Fitting a nanobody to a bacterial RNA-binding protein

The surface this nanobody covers belongs to a bacterial RNA-binding protein. It combines a helix rich in glycine and alanine with neighboring loops and strands, where hydrophobic side chains lie among polar groups.

Target sequence: MSTTTRNVTLSKQPVELYKILKFEGLCSSGGAAKAAVDGGLVKVNGVVETQKRKQINAGDTVTFANETLLLKLLE

Starting nanobody: QVQLVESGGGLVQAGGSLRLSCAASGSSSPPEFDGWYRQAPGKQRDFLAVIFSDGKTFYADSVKGRFTISRDNAKNTAYLQMNSLKVEDTAVYYCAAFANRPGSKLYWGQGTQVTVSS

Predicted complex (target, then binder):
């Protein structure tokens, strides 16, 4: 079924995982984003990630529910 | 102290519907989000649906279009409407909630059994 992938441009890297969820509007607050990661709702590069402050770089993917973000660096 | 209590589980024939409830006690404030998960025997707990305080919802692909999550803030209760149930939906269903306050963590309910027979 549909898993949407979209590009997200980072102005700098690395960026903490929970901040990506908040800045992209997938979670309404930093606390909600941290809890979503703790709860196993988030995958990084296809693998469930529970480290809420995991450092994310260009080339990584972040999946929440059925939405996948492909992180890219501004060139 | 927040306690989550699931109800509404049971035995239903394939193609049928059930509505699960997750009532929160020990807080009058709505949580930052509510989620539903399930665990079949011998399997890991699977994400099903989440609803955030701003009304955004997300669903696992396996249930999208069949399950609907909602919340009644006046009753501090989240719901999972499950339609077109299949035998493979048989599992223990858990609700989870996060309250955005100091020291808050993800709370889990005790689970409610849903059995779908052919």
């Amino acid at each position: 079924m549909s898993t949407t992938t979209r590009n997200v441009t980072l102005s700098k890297q690395p960026v903490e995982l929970y901040k990506i969820l908040k800045f992209e509007g997938l979670c309404s607050s930093g606390g909600a984003a941290k809890a979503a990661v703790d709860g196993g709702l988030v995958k990084v590069n296809g693998v469930v990630e529970t480290q809420k402050r995991k450092q994310i770089n260009a080339g990584d993917t972040v999946t929440f529910a059925n939405e996948t973000l492909l992180l890219k660096l501004l060139e | 102290q927040v306690q989550l209590v699931e109800s509404g589980g049971g035995l239903v024939q394939a193609g049928g519907s059930l509505r699960l409830s997750c009532a929160a006690s020990g807080s009058s404030s709505p949580p930052e989000f509510d989620g539903w998960y399930r665990q079949a025997p011998g399997k890991q707990r699977d994400f099903l649906a989440v609803i955030f305080s701003d009304g955004k919802t997300f669903y696992a692909d396996s249930v999208k279009g069949r399950f609907t999550i909602s919340r009644d803030n006046a009753k501090n209760t989240a719901y999972l409407q499950m339609n077109s149930l299949k035998v493979e939906d048989t599992a223990v269903y858990y609700c989870a909630a996060f309250a955005n306050r100091p020291g808050s963590k993800l709370y889990w309910g005790q689970g409610t059994q849903v059995t779908v027979s052919s």

Residues are numbered sequentially along each chain, not by an antibody scheme. Every structure and outcome here is a computational prediction, untested in the laboratory. Each design makes replacements in the reference, the best binder so far, and these are carried forward only if they bring a predicted gain.

What does F52G+F98Y do? In the binder, Phe52 of CDR2 rests against target Phe64, while Phe98 of CDR3 covers Gly31, Ala32 and Ala35 on the target helix.

Prediction: The modelled interaction gets weaker, and no reliable pose emerges. Glycine removes an entire contacting ring, a plausible cost, but this pair cannot tell us which replacement is responsible.

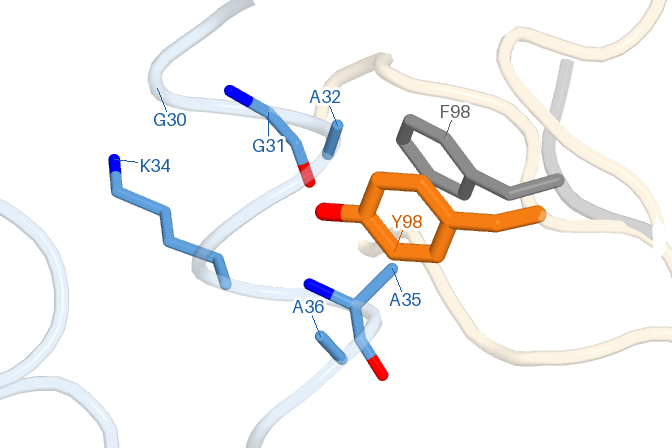
F98Y laid onto the reference pose, with the old side chain gray, the new one orange and target residues, including Gly31, Ala32 and Ala35, blue. The close-ups each come from a single predicted structure, whose polar contacts are dashed; some don't hold up in repeat predictions, and the text doesn't count them.

How about F33L, which puts leucine in place of the CDR1 ring lying against target Ala35?

Prediction: Essentially no change. The leucine only grazes target Ala32, which suggests that the ring's contact contributes little at this stage.

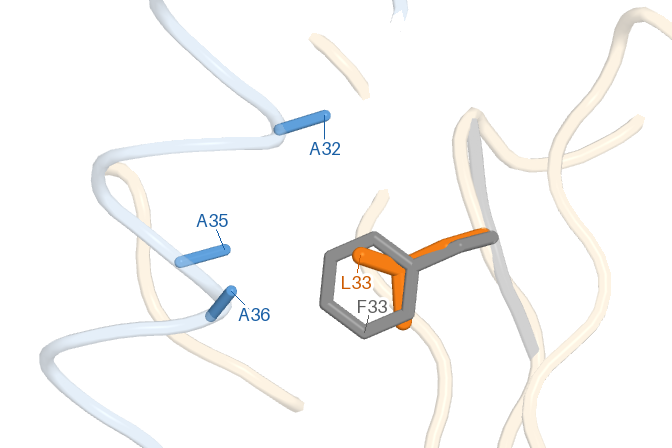
F33L beside target Ala32, Ala35 and Ala36.

What follows from F98G, at the CDR3 ring over target Gly31, Ala32 and Ala35?

Prediction: A loss, with no dependable pose. Such small target residues leave a shallow surface for a ring to lie on, and glycine probably leaves it uncovered.

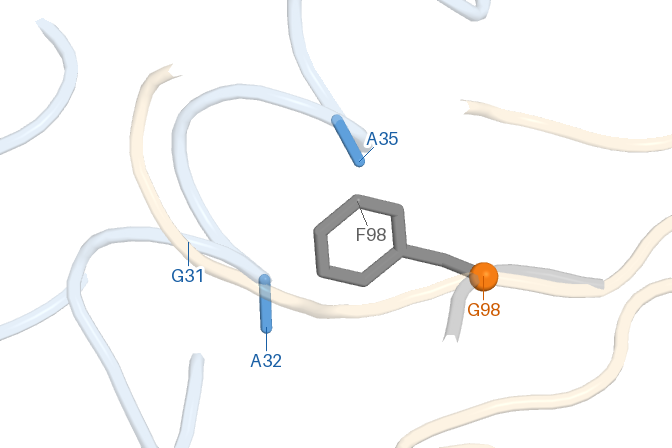
F98G laid onto the reference pose near target Gly31, Ala32 and Ala35.

Neither Val50 nor Tyr59 in the binder's CDR2 touches the target consistently. What should we expect of V50P+Y59K?

Prediction: The pair is computed to be unfavorable, and the binder's placement is uncertain. Proline restricts the backbone and lacks an amide hydrogen, so it may distort the binder, though the lysine could also be responsible.

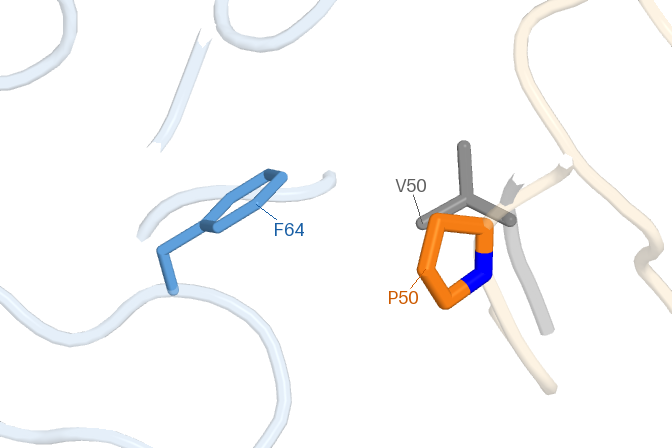
V50P laid onto the reference pose near target Phe64.

What if Y59T alone exchanges that noncontacting tyrosine for a small polar residue?

Prediction: The design comes out about level with the reference. The ring seems dispensable, although the pose is too uncertain to show what threonine does.

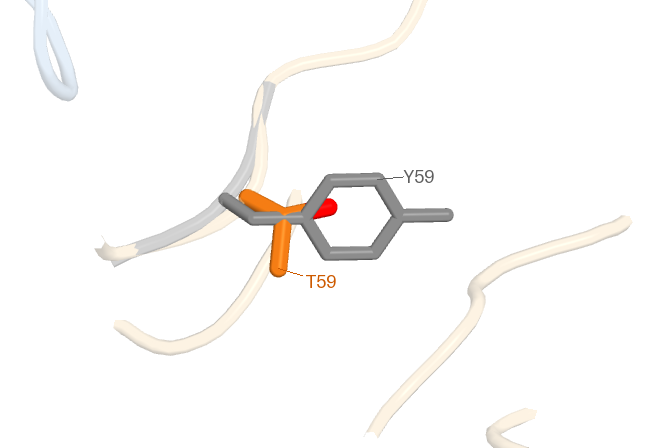
Y59T laid onto the reference pose, with no target residue near enough to draw.

And Y59L, with an aliphatic side chain at the same position?

Prediction: Again the modelled interaction hardly changes. The pose is unresolved, but polarity here appears to matter little.

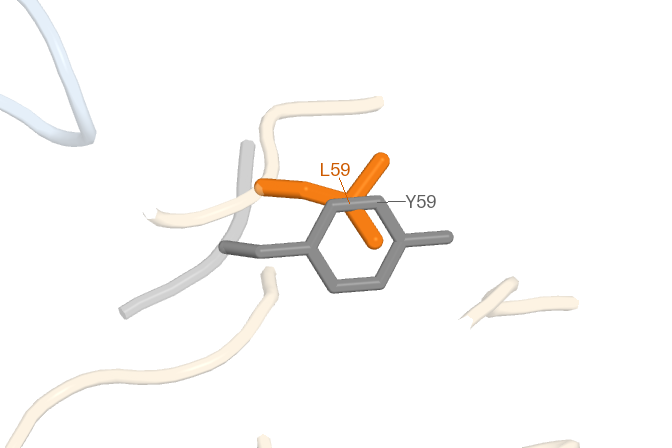
Y59L, with no target residue within drawing range.

How does Y59F fare, keeping this tyrosine's ring and removing its hydroxyl?

Prediction: It is computed to be neutral. Phenylalanine brushes target Ala65 and Asn66. With threonine, leucine and phenylalanine faring alike, this side chain is probably peripheral.

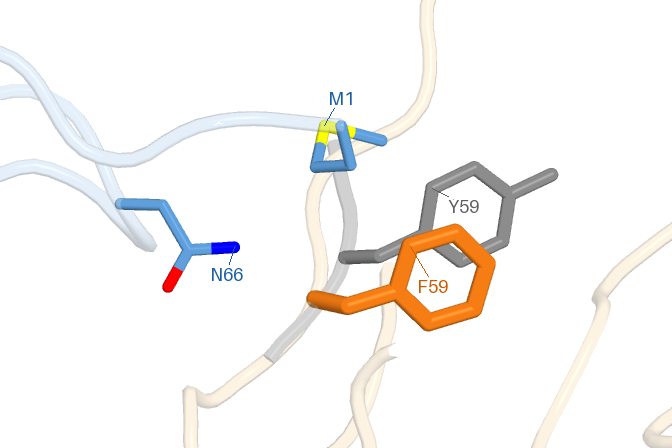
Y59F with target Met1 and Asn66.

What happens when F33W enlarges the CDR1 ring that meets target Ala35?

Prediction: The modelled interaction weakens, and the binder cannot be placed with confidence. Since leucine is tolerated here, tryptophan may simply be too bulky.

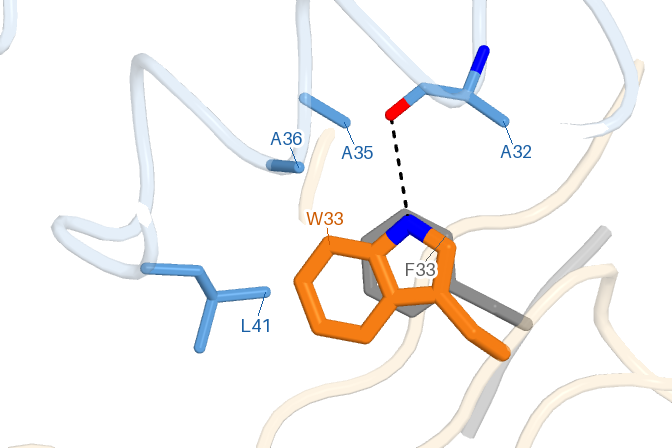
F33W among target Ala32, Ala35, Ala36 and Leu41.

Binder Phe58, in CDR2, leans on target Ala65. What comes of F58V?

Prediction: Neither gain nor loss. Valine rests against the same alanine, so this contact apparently needs no aromatic ring.

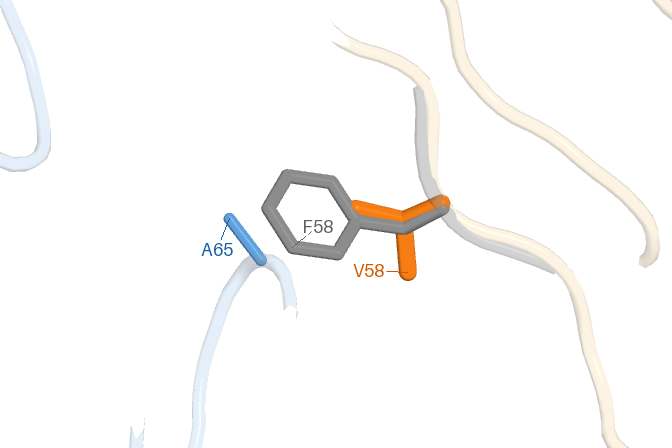
F58V at target Ala65, with the old binder laid onto the new pose.

Binder Phe52 sits against target Phe64, while binder Leu106, in CDR3, only just reaches target Ala35 and Gly39. What is the effect of F52G+L106F?

Prediction: A loss, and the model settles on no clear pose. Both designs containing Gly52 fare worse, which hints that stripping away this side chain is costly. Neither isolates it, however, and the larger residue at binder position 106 could also contribute.

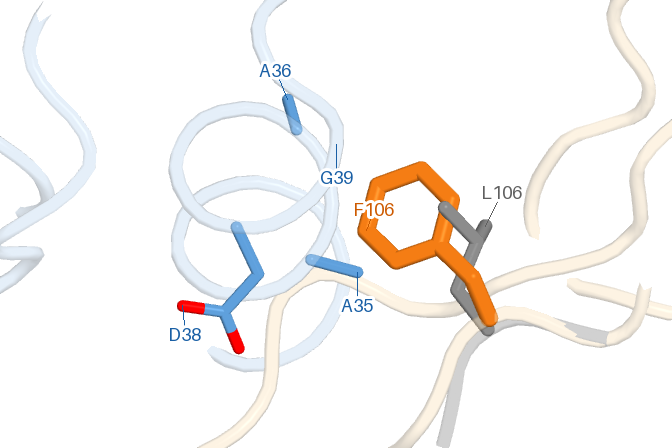
L106F laid onto the reference pose near target Ala35, Ala36, Asp38 and Gly39.

Binder Glu32, in CDR1, hydrogen-bonds to target Ser28. What if E32Q removes its charge?

Prediction: The computed interaction stays about the same. Glutamine lies against target Ala35 instead, and that packing may offset the missing bond.

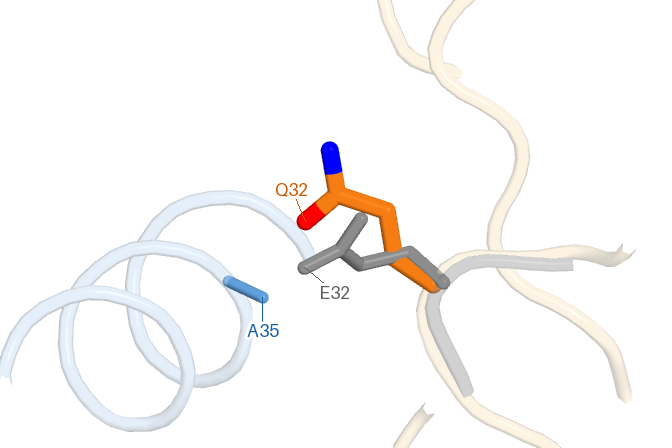
E32Q at target Ala35, with the old binder laid onto the new pose.

What about F52L+S53L in CDR2, where the phenylalanine meets target Phe64 and the serine has no regular partner?

Prediction: The pair makes little difference. Binder Leu52 settles against target Leu26, while binder Leu53 finds no lasting contact. One hydrophobic contact seems to stand in for another.

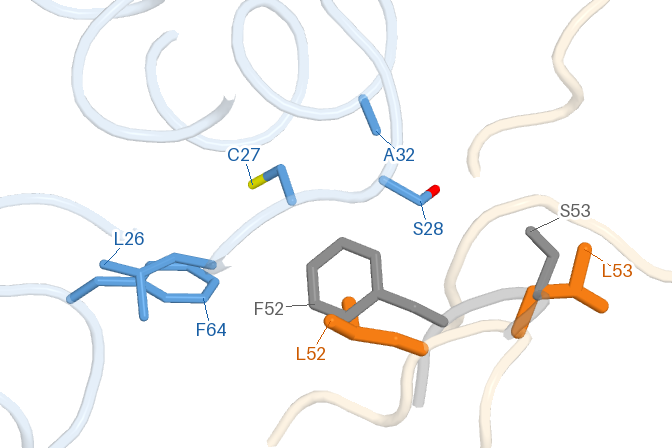
F52L+S53L with target Leu26, Ser28, Ala32 and Phe64.

Where does F58N lead, offering a small polar amide in place of the ring on target Ala65?

Prediction: The modelled interaction gets stronger, and this design becomes the reference. Asn58 hydrogen-bonds to the backbone of target Ala65. Neither a phenylalanine nor a valine side chain can do that, which likely explains the advantage: even a nonpolar target residue offers polar backbone atoms. Elsewhere, binder Glu32 gains a bond to the backbone of target Ser29, binder Val50 meets target Ala65, and binder Phe47 trades target Leu41 for Asn66.

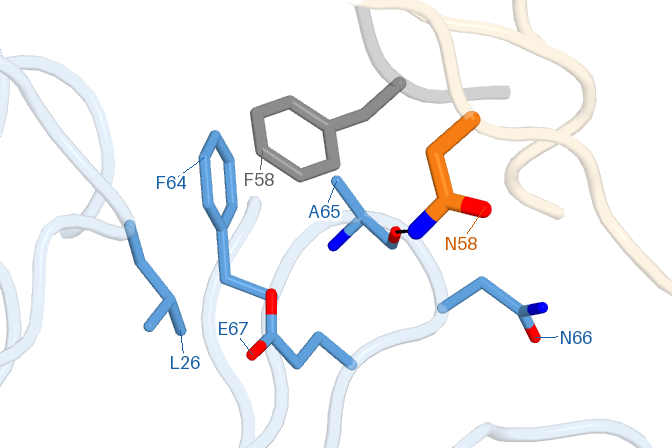
F58N beside target Phe64, Ala65, Asn66 and Glu67.

Binder Glu32 now hydrogen-bonds to the side chains and backbone of target Ser28 and Ser29, and presses against Ser28 and Ala32. What does E32T do?

Prediction: A large loss, leaving no trustworthy pose. Short, branched threonine probably cannot reach across this network. The tolerated glutamine keeps glutamate's length, but it comes from a different reference, so we cannot cleanly separate reach from charge.

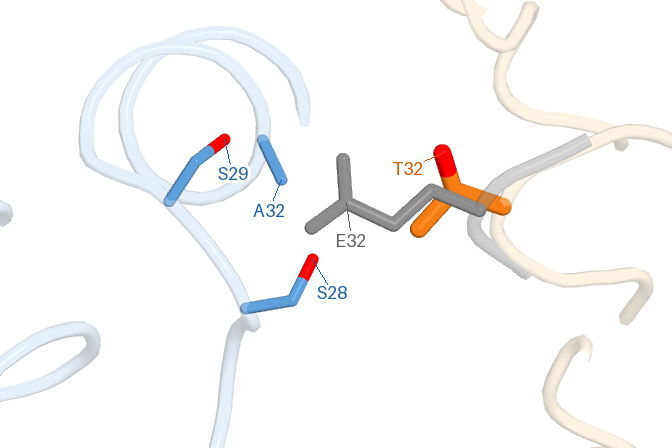
E32T with target Ser28, Ser29 and Ala32.

What of F98Y by itself, adding a hydroxyl to the ring over target Gly31, Ala32 and Ala35?

Prediction: The replacement is computed to be favorable and joins F58N in the reference. Tyrosine covers the same residues, so the contacts do not explain the gain; perhaps its hydroxyl suits a partly exposed edge. This casts suspicion on glycine in F52G+F98Y, though that design lacks Asn58.

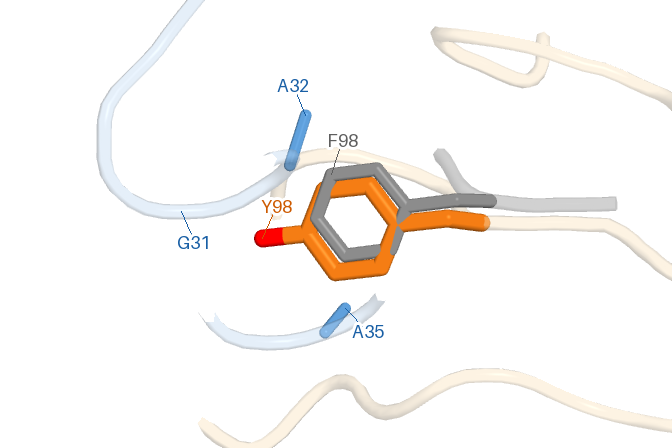
F98Y over target Gly31, Ala32 and Ala35.

Binder Arg101, in CDR3, has no persistent target contact. How does R101S turn out?

Prediction: The modelled interaction gets weaker. Serine finds no partner either, yet binder Glu32 loses its bond to the backbone of target Ser29 and its contact with Ala32. The arginine may act indirectly, by helping to position the binding loops.

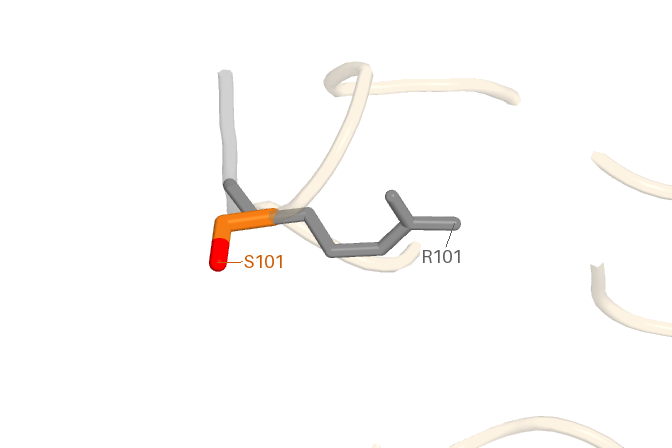
R101S, with no target residue close enough to show.

What results from K56R+A99Y, at CDR2 and CDR3 positions that do not regularly touch the target?

Prediction: A gain, and both replacements are kept. Binder Arg56 just skims target Gly25, and binder Tyr99 has no consistent partner. These contacts do not account for the result, and neither replacement can take the credit alone.

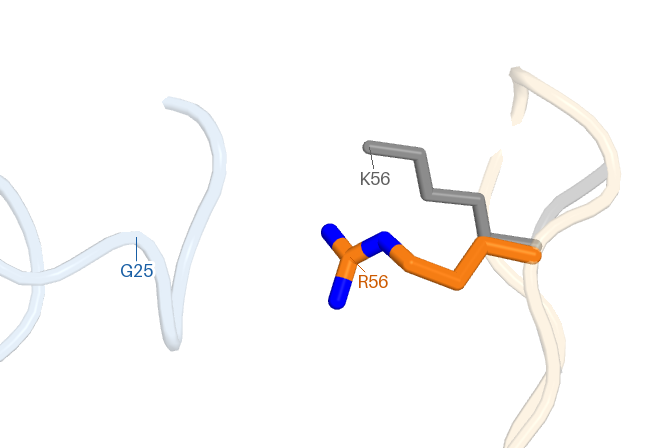
K56R near target Gly25.

The best design overall therefore carries K56R+F58N+F98Y+A99Y. Its predicted gain over the start is large, and its interface is modelled with moderate confidence.

Final nanobody: QVQLVESGGGLVQAGGSLRLSCAASGSSSPPEFDGWYRQAPGKQRDFLAVIFSDGRTNYADSVKGRFTISRDNAKNTAYLQMNSLKVEDTAVYYCAAYYNRPGSKLYWGQGTQVTVSS

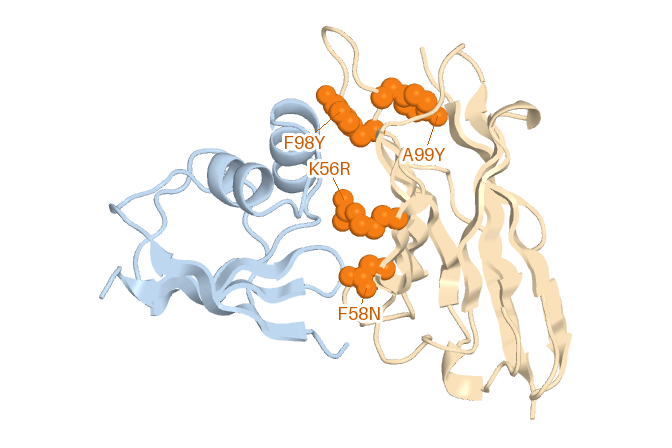
The final complex, with the target pale blue, the binder pale orange and side chains that differ from the start as orange spheres.

What, then, does this target want? Over its helix at Gly31, Ala32 and Ala35, the predictions favor an aromatic ring at binder position 98, preferably tyrosine. At target Ser28 and Ser29, they favor a long hydrogen-bonding side chain, the binder's Glu32. At the backbone of target Ala65, they favor a small amide, the binder's Asn58, and next door target Asn66 bonds to binder Asp61 and the backbone of binder Tyr59. Hydrophobic packing completes the model: binder Phe52 meets target Phe64, binder Phe47 and Val50 meet target Ala65, and binder Phe33, Tyr37, Leu106 and Trp108 gather around target Leu41.

The predictions also favor keeping the binder's Arg101 and taking Arg56 and Tyr99 together, despite their scant contact. They argue against glycine at binder position 98, tryptophan at 33 and especially threonine at 32. Glycine at 52 and proline at 50 deserve caution too, although each appears only alongside another replacement.